Student: What surface of the target does this binder cover?

Tutor: The target is a carboxymuconolactone decarboxylase-like domain-containing protein from Liquorilactobacillus ghanensis. The binder covers an aromatic patch bordered by charged side chains, mostly using its first helix. All structures and outcomes here are computed, not measured.

Student: So we begin with this target: MAIISLAKRDDLDEDGKQFFDERLRKGKRITNMTNTLMRSMKSFYAMEFYPIRDEMIKIVGNRATYFYCYAISAQTDCLVCSTYHAKLLRDLNIRPDEFKNTEIEKILIAYGRAIVDDANNVPEKLYVQLKDIFTDKELVIITTVGCKMIASNLFNQALKVDLDEYLYDVDFKADLQTK

And this 69-residue binder is our first baseline: NNIEKINAKLRRSLYYVMEDFSDAMADEDGDEESDAAKEAEFKRQLRELLPEIQAAGNEFLTSFIKSLL

Folding the sequences together gives this model.
């Protein structure tokens, strides 16, 4: 059971009400995480204002980015976030039992898992691989996306945010490849 | 107060310009010409917001938008 119930419009302050109304007018989805964050629009903006994931997509493409975020979310054991990225991979027509991860994806998956497990103990070999492929600026972007993904995972876990209904039919389990 | 309400509205407007562009670029059927048109529309919307943000004296959002142009 979620720690904070989903907000009705009247539960929100004026800033939240205005954001809610505009979202409905534009036909945009209000996910359970967004609904929870909307109780404090400044908190929502702190988490979601800049679409930093798009910057990573420019570097490695959407598929590699989704595998990275999926790996992080699965490692954190966040059902909401891992199911969300599983849907993104499914929408790219990736079959869970028929895909092969690229060499870059393997490195990113390993990196995402390592920073979840212990950011103070990322294997030196992995940093050598990352620096061989990515500039310092690119590695900052990739790391920022990973850290933001972890923050979203922890937010959803701490407040026990429920899985969104539109994700109920996602039946996607990826055996990620790092070797 | 009136200044806080103006800034809240400007933050919302900018957020939706950013989200609309992000959503448009996520379209898997895009090509170089349609992507360029989406980027031009994004910058047009940013330029449309900029005078209102400058008039409100919001230095942070002014600098933020200029960095995207």
């Amino acid at each position: 059971m979620a720690i904070i119930s989903l907000a009705k419009r009247d539960d929100l302050d004026e800033d939240g009400k205005q954001f809610f109304d505009e979202r409905l007018r534009k036909g945009k989805r209000i996910t359970n995480m967004t609904n929870t964050l909307m109780r404090s629009m400044k908190s929502f903006y702190a988490m979601e204002f800049y679409p930093i994931r798009d910057e990573m997509i420019k570097i490695v493409g959407n598929r590699a980015t989704y595998f990275y975020c999926y790996a992080i979310s699965a490692q954190t054991d966040c059902l909401v976030c891992s199911t969300y990225h599983a849907k993104l991979l499914r929408d790219l027509n990736i079959r869970p039992d028929e895909f092969k991860n690229t060499e870059i994806e393997k490195i990113l998956i390993a990196y995402g898992r390592a920073i979840v497990d212990d950011a103070n103990n990322v294997p030196e070999k992995l940093y050598v691989q990352l620096k061989d492929i990515f500039t310092d600026k690119e590695l900052v972007i990739i790391t920022t996306v990973g850290c933001k993904m972890i923050a979203s995972n922890l937010f959803n876990q701490a407040l026990k945010v429920d899985l969104d209904e539109y994700l109920y039919d996602v039946d996607f389990k990826a055996d990620l490849q790092t070797k | 107060n009136n200044i806080e309400k103006i800034n809240a509205k400007l933050r919302r407007s900018l957020y939706y310009v950013m989200e609309d562009f992000s959503d448009a670029m996520a379209d898997e059927d895009g090509d170089e010409e349609s992507d360029a048109a989406k980027e031009a529309e994004f910058k047009r919307q940013l330029r449309e917001l900029l005078p209102e943000i400058q008039a409100a004296g919001n230095e942070f959002l002014t600098s933020f938008i200029k960095s995207l142009l």

What do Glu4 to Met, Arg12 to Ser and Glu19 to Arg do in the binder's first helix?

Tutor: They bring a large predicted loss, with no reliable placement on the target. Originally Arg12 pairs with target Asp15, and Glu19 with target Arg23 and Lys28, so losing salt bridges may contribute.

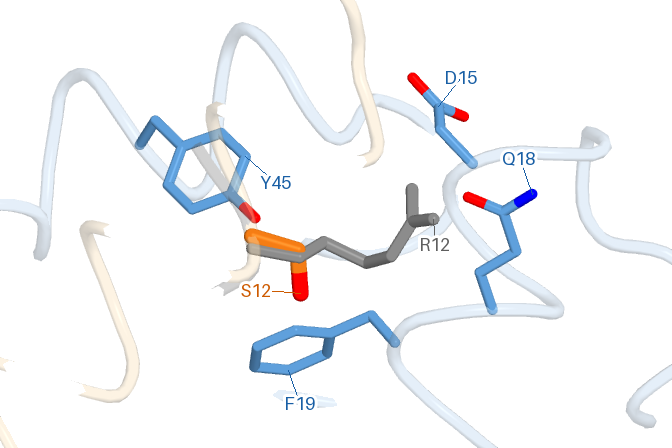
Binder Arg12 to Ser near target Asp15 and Phe19, with the old side chain gray, the new orange and target residues blue. In every panel, a dashed line is a polar contact in that particular model; the description keeps to bonds found in a majority of the models.

Student: And Met18 to Leu, Glu19 to Trp and, in the third helix, Leu68 to Tyr?

Tutor: Predicted binding is far weaker, and the placement uncertain. Met18 normally rests against target Tyr50 and Pro51, which may favor its flexible chain, and tryptophan cannot make Glu19's salt bridges.

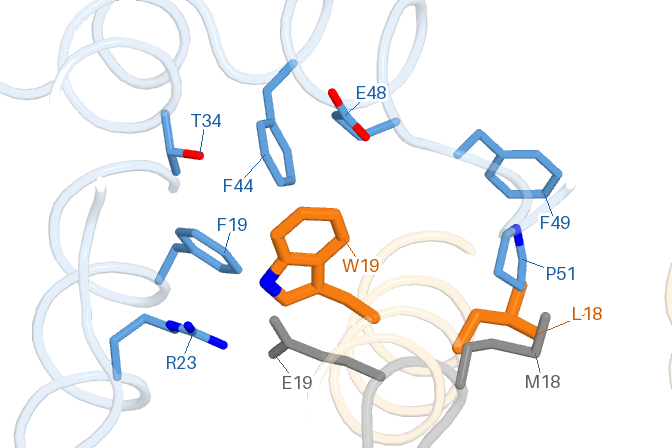
Binder Glu19 to Trp and Met18 to Leu near target Arg23, Phe49 and Pro51.

Student: What about Glu4 to Asp, Met18 to Phe and, in the second helix, Ile53 to Ala?

Tutor: Predicted binding is about the same, so the baseline stays. Phe18 adds contact with target Phe49, but binder Tyr16 loses its hydrogen bonds and its contact with target Lys28, perhaps offsetting that. Neither Asp4 nor Ala53 steadily touches the target.

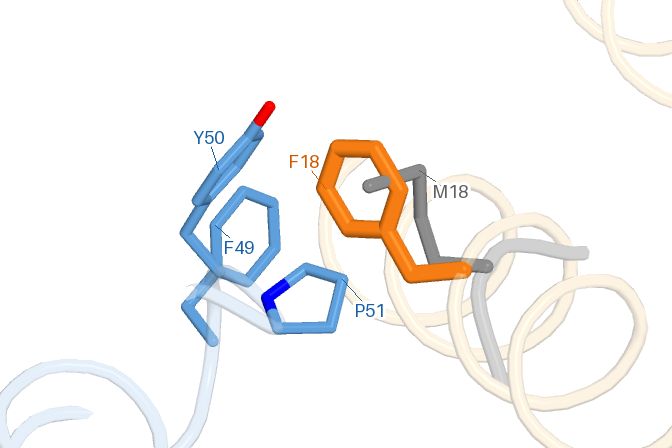
Binder Met18 to Phe beside target Phe49, Tyr50 and Pro51.

Student: Arg11 to Leu, Tyr16 to Leu and Met18 to Tyr?

Tutor: This candidate is predicted to bind far more weakly, without a dependable fit. Tyr16's ring spreads across target Phe19, Glu22, Arg23, Lys26 and Lys28, a surface leucine may be too small to cover.

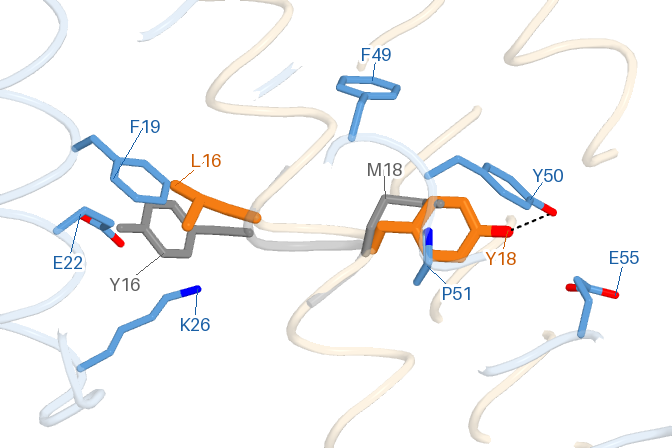
Binder Tyr16 to Leu and Met18 to Tyr near target Phe19, Lys26 and Tyr50.

Student: Arg11 to Met, Tyr16 to Phe and Asp23 to Glu, all in the first helix?

Tutor: That is a predicted gain, and all three swaps enter the baseline. Met11 keeps arginine's contact with target Tyr45 and adds Phe49, plausibly because a nonpolar chain suits those rings. Phe16 covers the same residues as tyrosine without its hydrogen bonds to the target backbone, and Glu23 retains the salt bridge to target Lys28. No swap can take the credit alone.

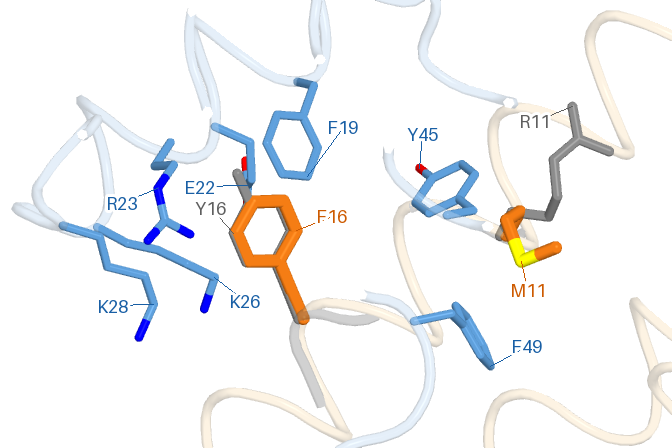
Binder Tyr16 to Phe and Arg11 to Met against target Phe19, Lys26, Tyr45 and Phe49.

Student: Tyr15 to Glu, Phe16 to Met and, in the following loop, Glu28 to Asp?

Tutor: They are predicted to weaken binding greatly, leaving no credible arrangement. Tyr15 nestles among target Phe19, Phe44, Tyr45 and Phe49, where a charge is probably costly to bury. Glu28's hydrogen bond to target Asn62 may also need its length.

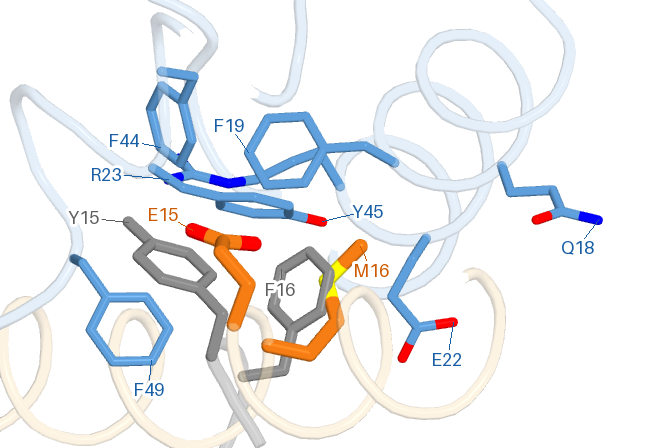
Binder Tyr15 to Glu and Phe16 to Met near target Phe19, Phe44 and Tyr45.

Student: Glu19 to Arg, with Phe64 to Leu and Leu68 to Val in the third helix?

Tutor: Predicted binding is weaker. Arg19 abandons target Arg23 and Lys28 for a salt bridge with target Glu48, apparently an inadequate trade. Leu64 still meets target Phe49 and Tyr50, while Val68 loses a faint contact with Tyr50.

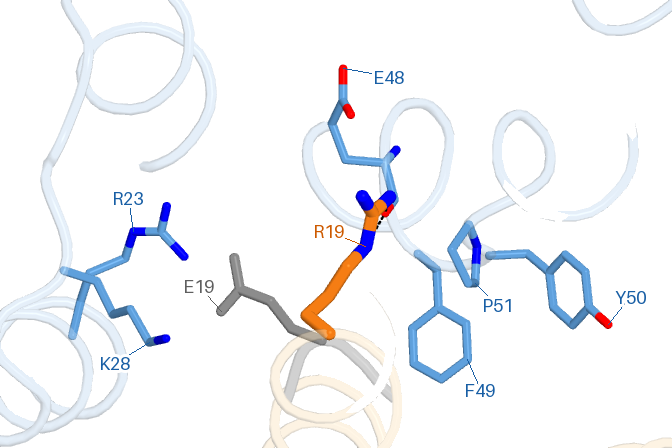
Binder Glu19 to Arg with target Arg23, Lys28 and Glu48.

Student: Tyr15 to Glu, Ser22 to Arg and Phe64 to Arg?

Tutor: The predicted loss is large, and the binder's position unresolved. Charges replace two rings that lie against the target's aromatic patch, and a bulky residue replaces Ser22, which hydrogen-bonds to target Asp54.

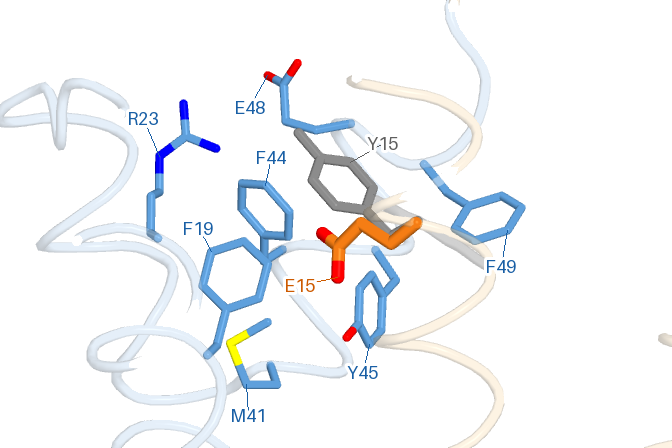
Binder Tyr15 to Glu, laid onto the earlier pose, among target Phe19, Phe44, Tyr45 and Phe49.

Student: Arg12 to Pro, Glu19 to Phe and Phe64 to Tyr?

Tutor: Binding is predicted to be much weaker, with no trustworthy placement. Proline may distort the first helix where Arg12 meets target Asp15 and Tyr45, and Phe19 on the binder cannot pair with the target's positive charges.

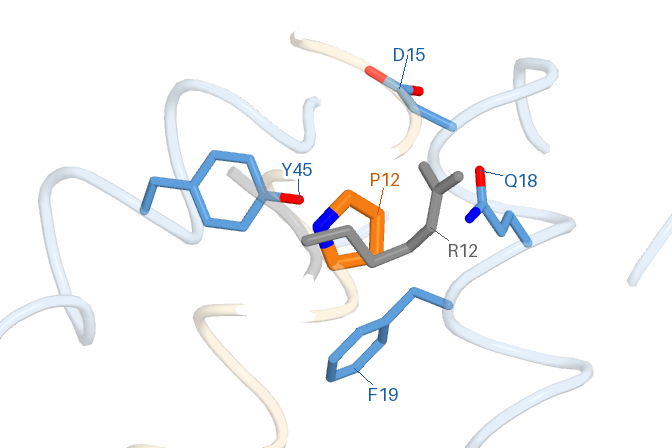
Binder Arg12 to Pro near target Asp15, Phe19 and Tyr45.

Student: Asp20 to Lys, Glu23 to Phe and Glu28 to Gln?

Tutor: These give a large predicted loss. The salt bridges from binder positions 19, 20 and 23 to target Lys28 vanish, as do the links to target Lys26 and Asn62. Phe23 instead lies against target Asp54 and Lys58. The acidic stretch seems to help position the helix.

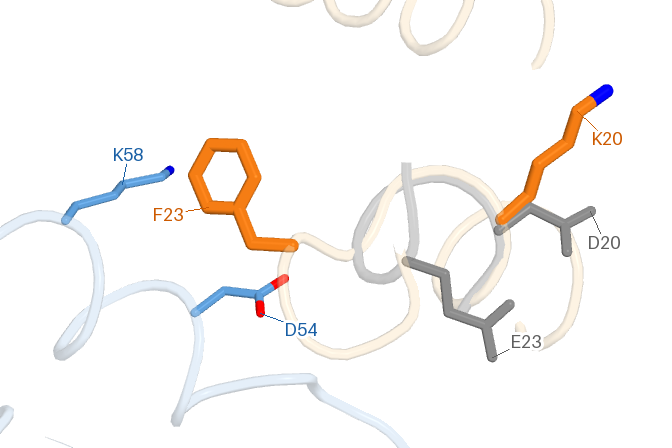
Binder Glu23 to Phe and Asp20 to Lys, with the old binder laid onto the new pose, and target Asp54 and Lys58.

Student: Arg12 to Lys, Phe16 to Trp and Asp20 to Gly?

Tutor: The candidate is predicted to bind much more weakly, and its placement is doubtful. Glycine removes Asp20's salt bridges to target Lys26 and Lys28 and may loosen the helix, while tryptophan may crowd Phe16's site.

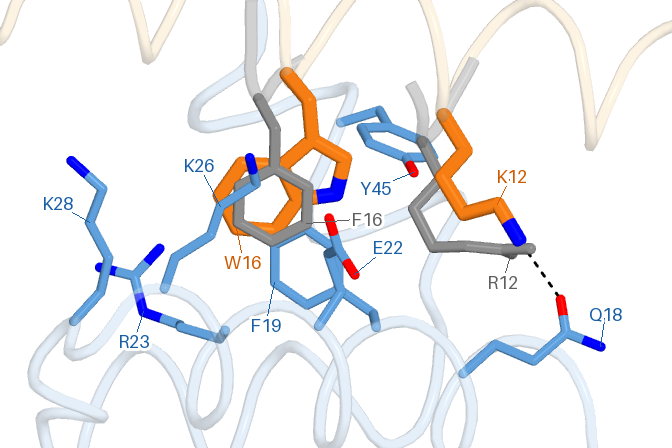
Binder Phe16 to Trp and Arg12 to Lys near target Gln18, Phe19 and Lys26.

Student: Tyr15 to Val, Phe16 to Gln and Ser22 to Arg?

Tutor: Predicted binding is far weaker, with no convincing fit. Both binder rings that meet target Phe19 are gone, and the smaller replacements probably cover it poorly.

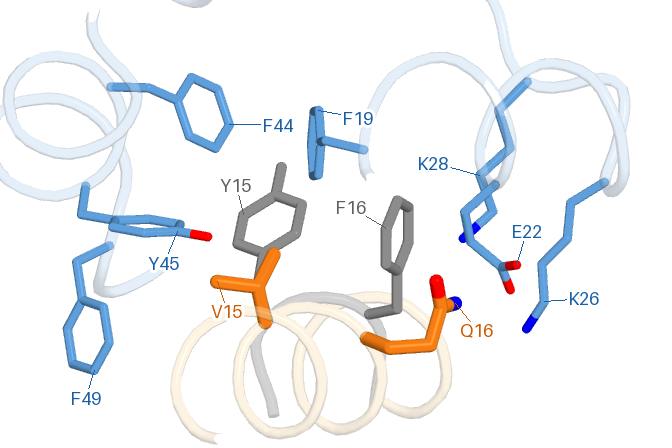
Binder Tyr15 to Val and Phe16 to Gln near target Phe19, Tyr45 and Phe49.

Student: Met11 to Pro, Met18 to Leu and, in the second helix, Glu33 to Asp?

Tutor: Together they are predicted to weaken binding. Pro11 keeps target Tyr45 but loses Phe49, and Leu18 trades target Tyr50 for Phe49. Binder Arg12 also loses its salt bridge to target Asp15, perhaps because proline disturbs the helix. Position 33 stays off the interface.

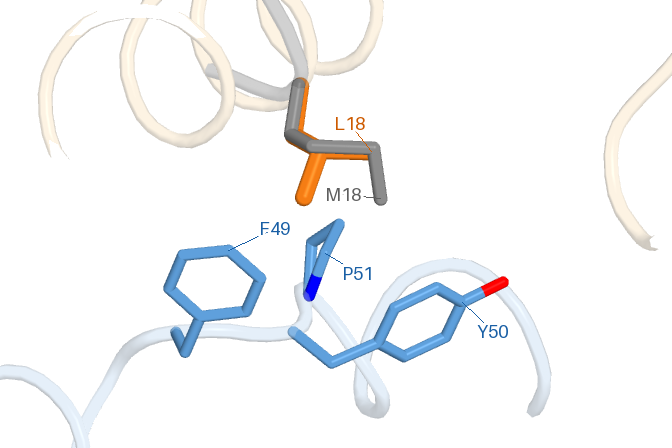
Binder Met18 to Leu beside target Phe49, Tyr50 and Pro51.

Student: Met11 to Gly, Tyr15 to Ile and Leu68 to Ile?

Tutor: A large predicted loss follows, without a reliable binding position. Glycine offers target Tyr45 and Phe49 no side chain, and isoleucine, although nonpolar, lacks Tyr15's broad face.

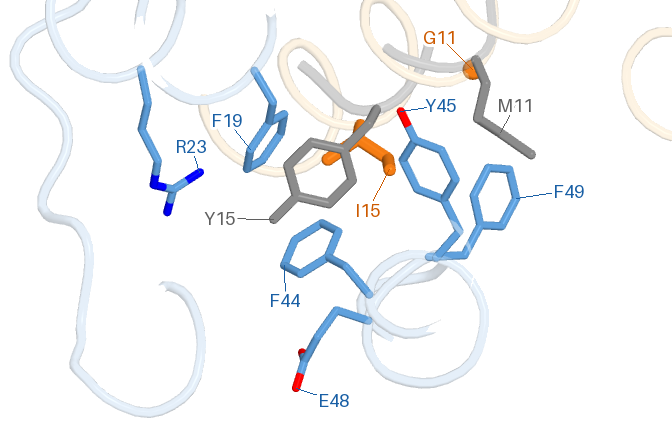
Binder Tyr15 to Ile and Met11 to Gly near target Phe44, Tyr45 and Phe49.

Student: Ser22 to Gln, Glu23 to Lys and Leu68 to Gln?

Tutor: Predicted binding is much weaker. Gln22 still hydrogen-bonds to target Asp54, but Lys23 merely grazes target Lys28, possibly through charge repulsion. Binder Glu19 loses its bridge to that lysine too, and binder Glu28 lets go of target Asn62.

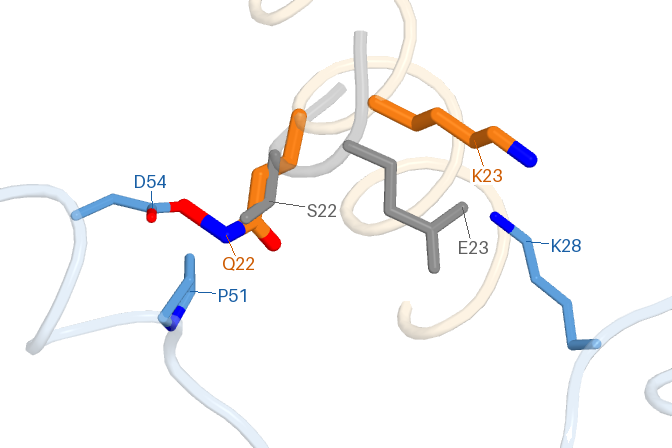
Binder Ser22 to Gln and Glu23 to Lys near target Lys28, Pro51 and Asp54.

Student: Arg12 to Lys, Tyr15 to Arg and Phe16 to Arg?

Tutor: They are predicted to weaken binding sharply, leaving the placement unclear. Arg15 would bring charge into the target's aromatic patch, and Arg16 would face the target's likewise positive Arg23, Lys26 and Lys28.

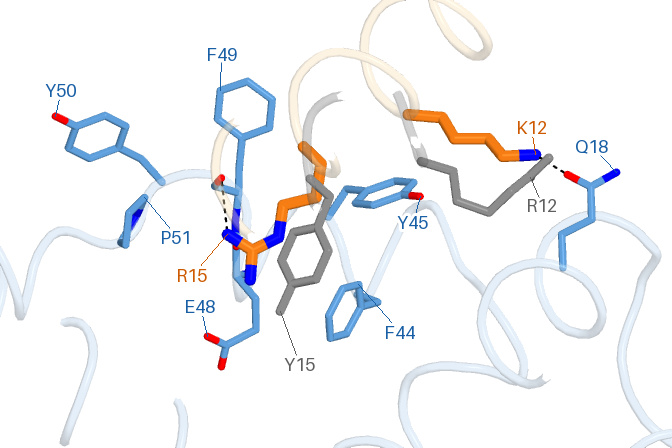
Binder Tyr15 to Arg and Arg12 to Lys near target Phe44, Tyr45 and Phe49.

Student: Ser13 to Ala and Val17 to Ile in the first helix, with Phe42 to Tyr in the second?

Tutor: This candidate is predicted to bind more tightly and becomes the baseline. None of these positions steadily touches the target before or after, so their contacts don't explain it. Binder Met18 does gain target Phe49; a steadier or slightly shifted helix is one possibility.

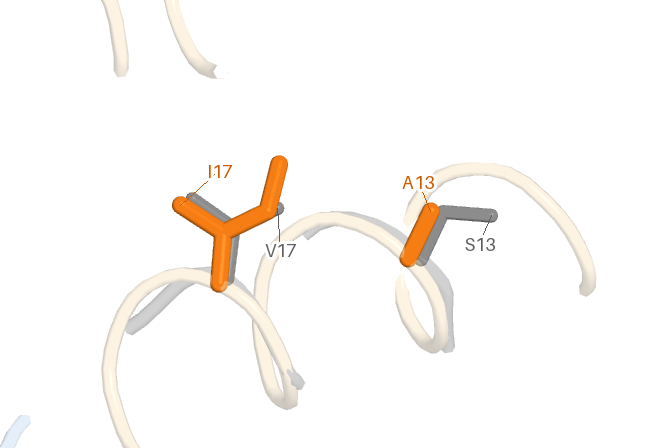
Binder Ser13 to Ala and Val17 to Ile, with no target residue close enough to draw.

Student: Met11 to Pro, Met18 to Leu and, in the second helix, Ala40 to Glu?

Tutor: That is a predicted loss. Pro11 gives up target Phe49, Leu18 gives up target Tyr50, and binder Arg12 loses target Asp15, although binder Ser22 gains target Pro51. Glu40 makes no lasting contact. The same pair of swaps at 11 and 18 appeared in an earlier predicted loss, which points to them without separating them.

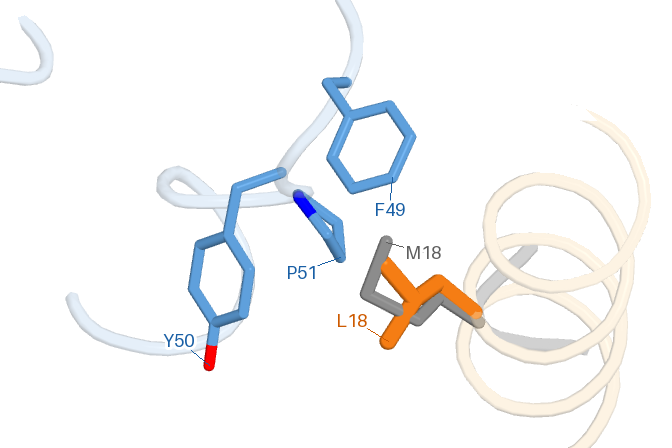
Binder Met18 to Leu against target Phe49, Tyr50 and Pro51.

Student: Which design is best overall?

Tutor: The one carrying Met11, Ala13, Phe16, Ile17, Glu23 and Tyr42. Its predicted binding is far stronger than the start's, with a confidently modelled interface. Its sequence is: NNIEKINAKLMRALYFIMEDFSEAMADEDGDEESDAAKEAEYKRQLRELLPEIQAAGNEFLTSFIKSLL

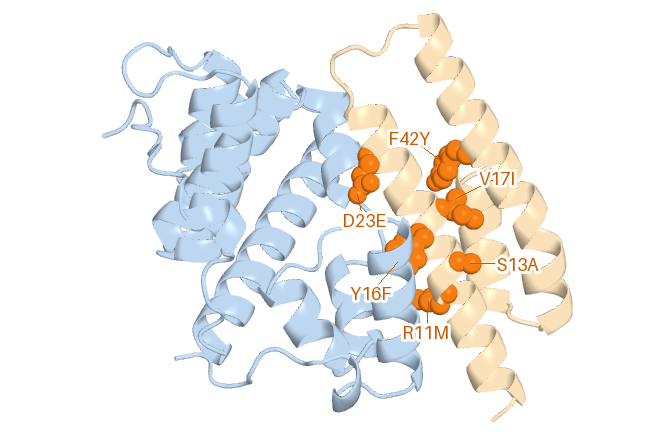
The final complex, with the target pale blue, the binder pale orange and side chains that differ from the start as orange spheres.

Student: What does this target want from a binder?

Tutor: The predictions favor rings at binder positions 15 and 16, with Tyr15 in the aromatic patch and Phe16 between target Phe19 and Lys28. Around them, nonpolar Met11, Leu14, Met18 and Phe64 all meet target Phe49. They also favor acids at binder positions 19, 20 and 23, facing target Arg23, Lys26 and Lys28. At the edges, binder Arg12, Ser22 and Glu28 pair with target Asp15, Asp54 and Asn62, respectively.

The predictions disfavor charged or smaller replacements for those central rings, removing or reversing the acidic charges, and proline or glycine in the first helix. Because the swaps always come in groups, each single-position preference remains an inference.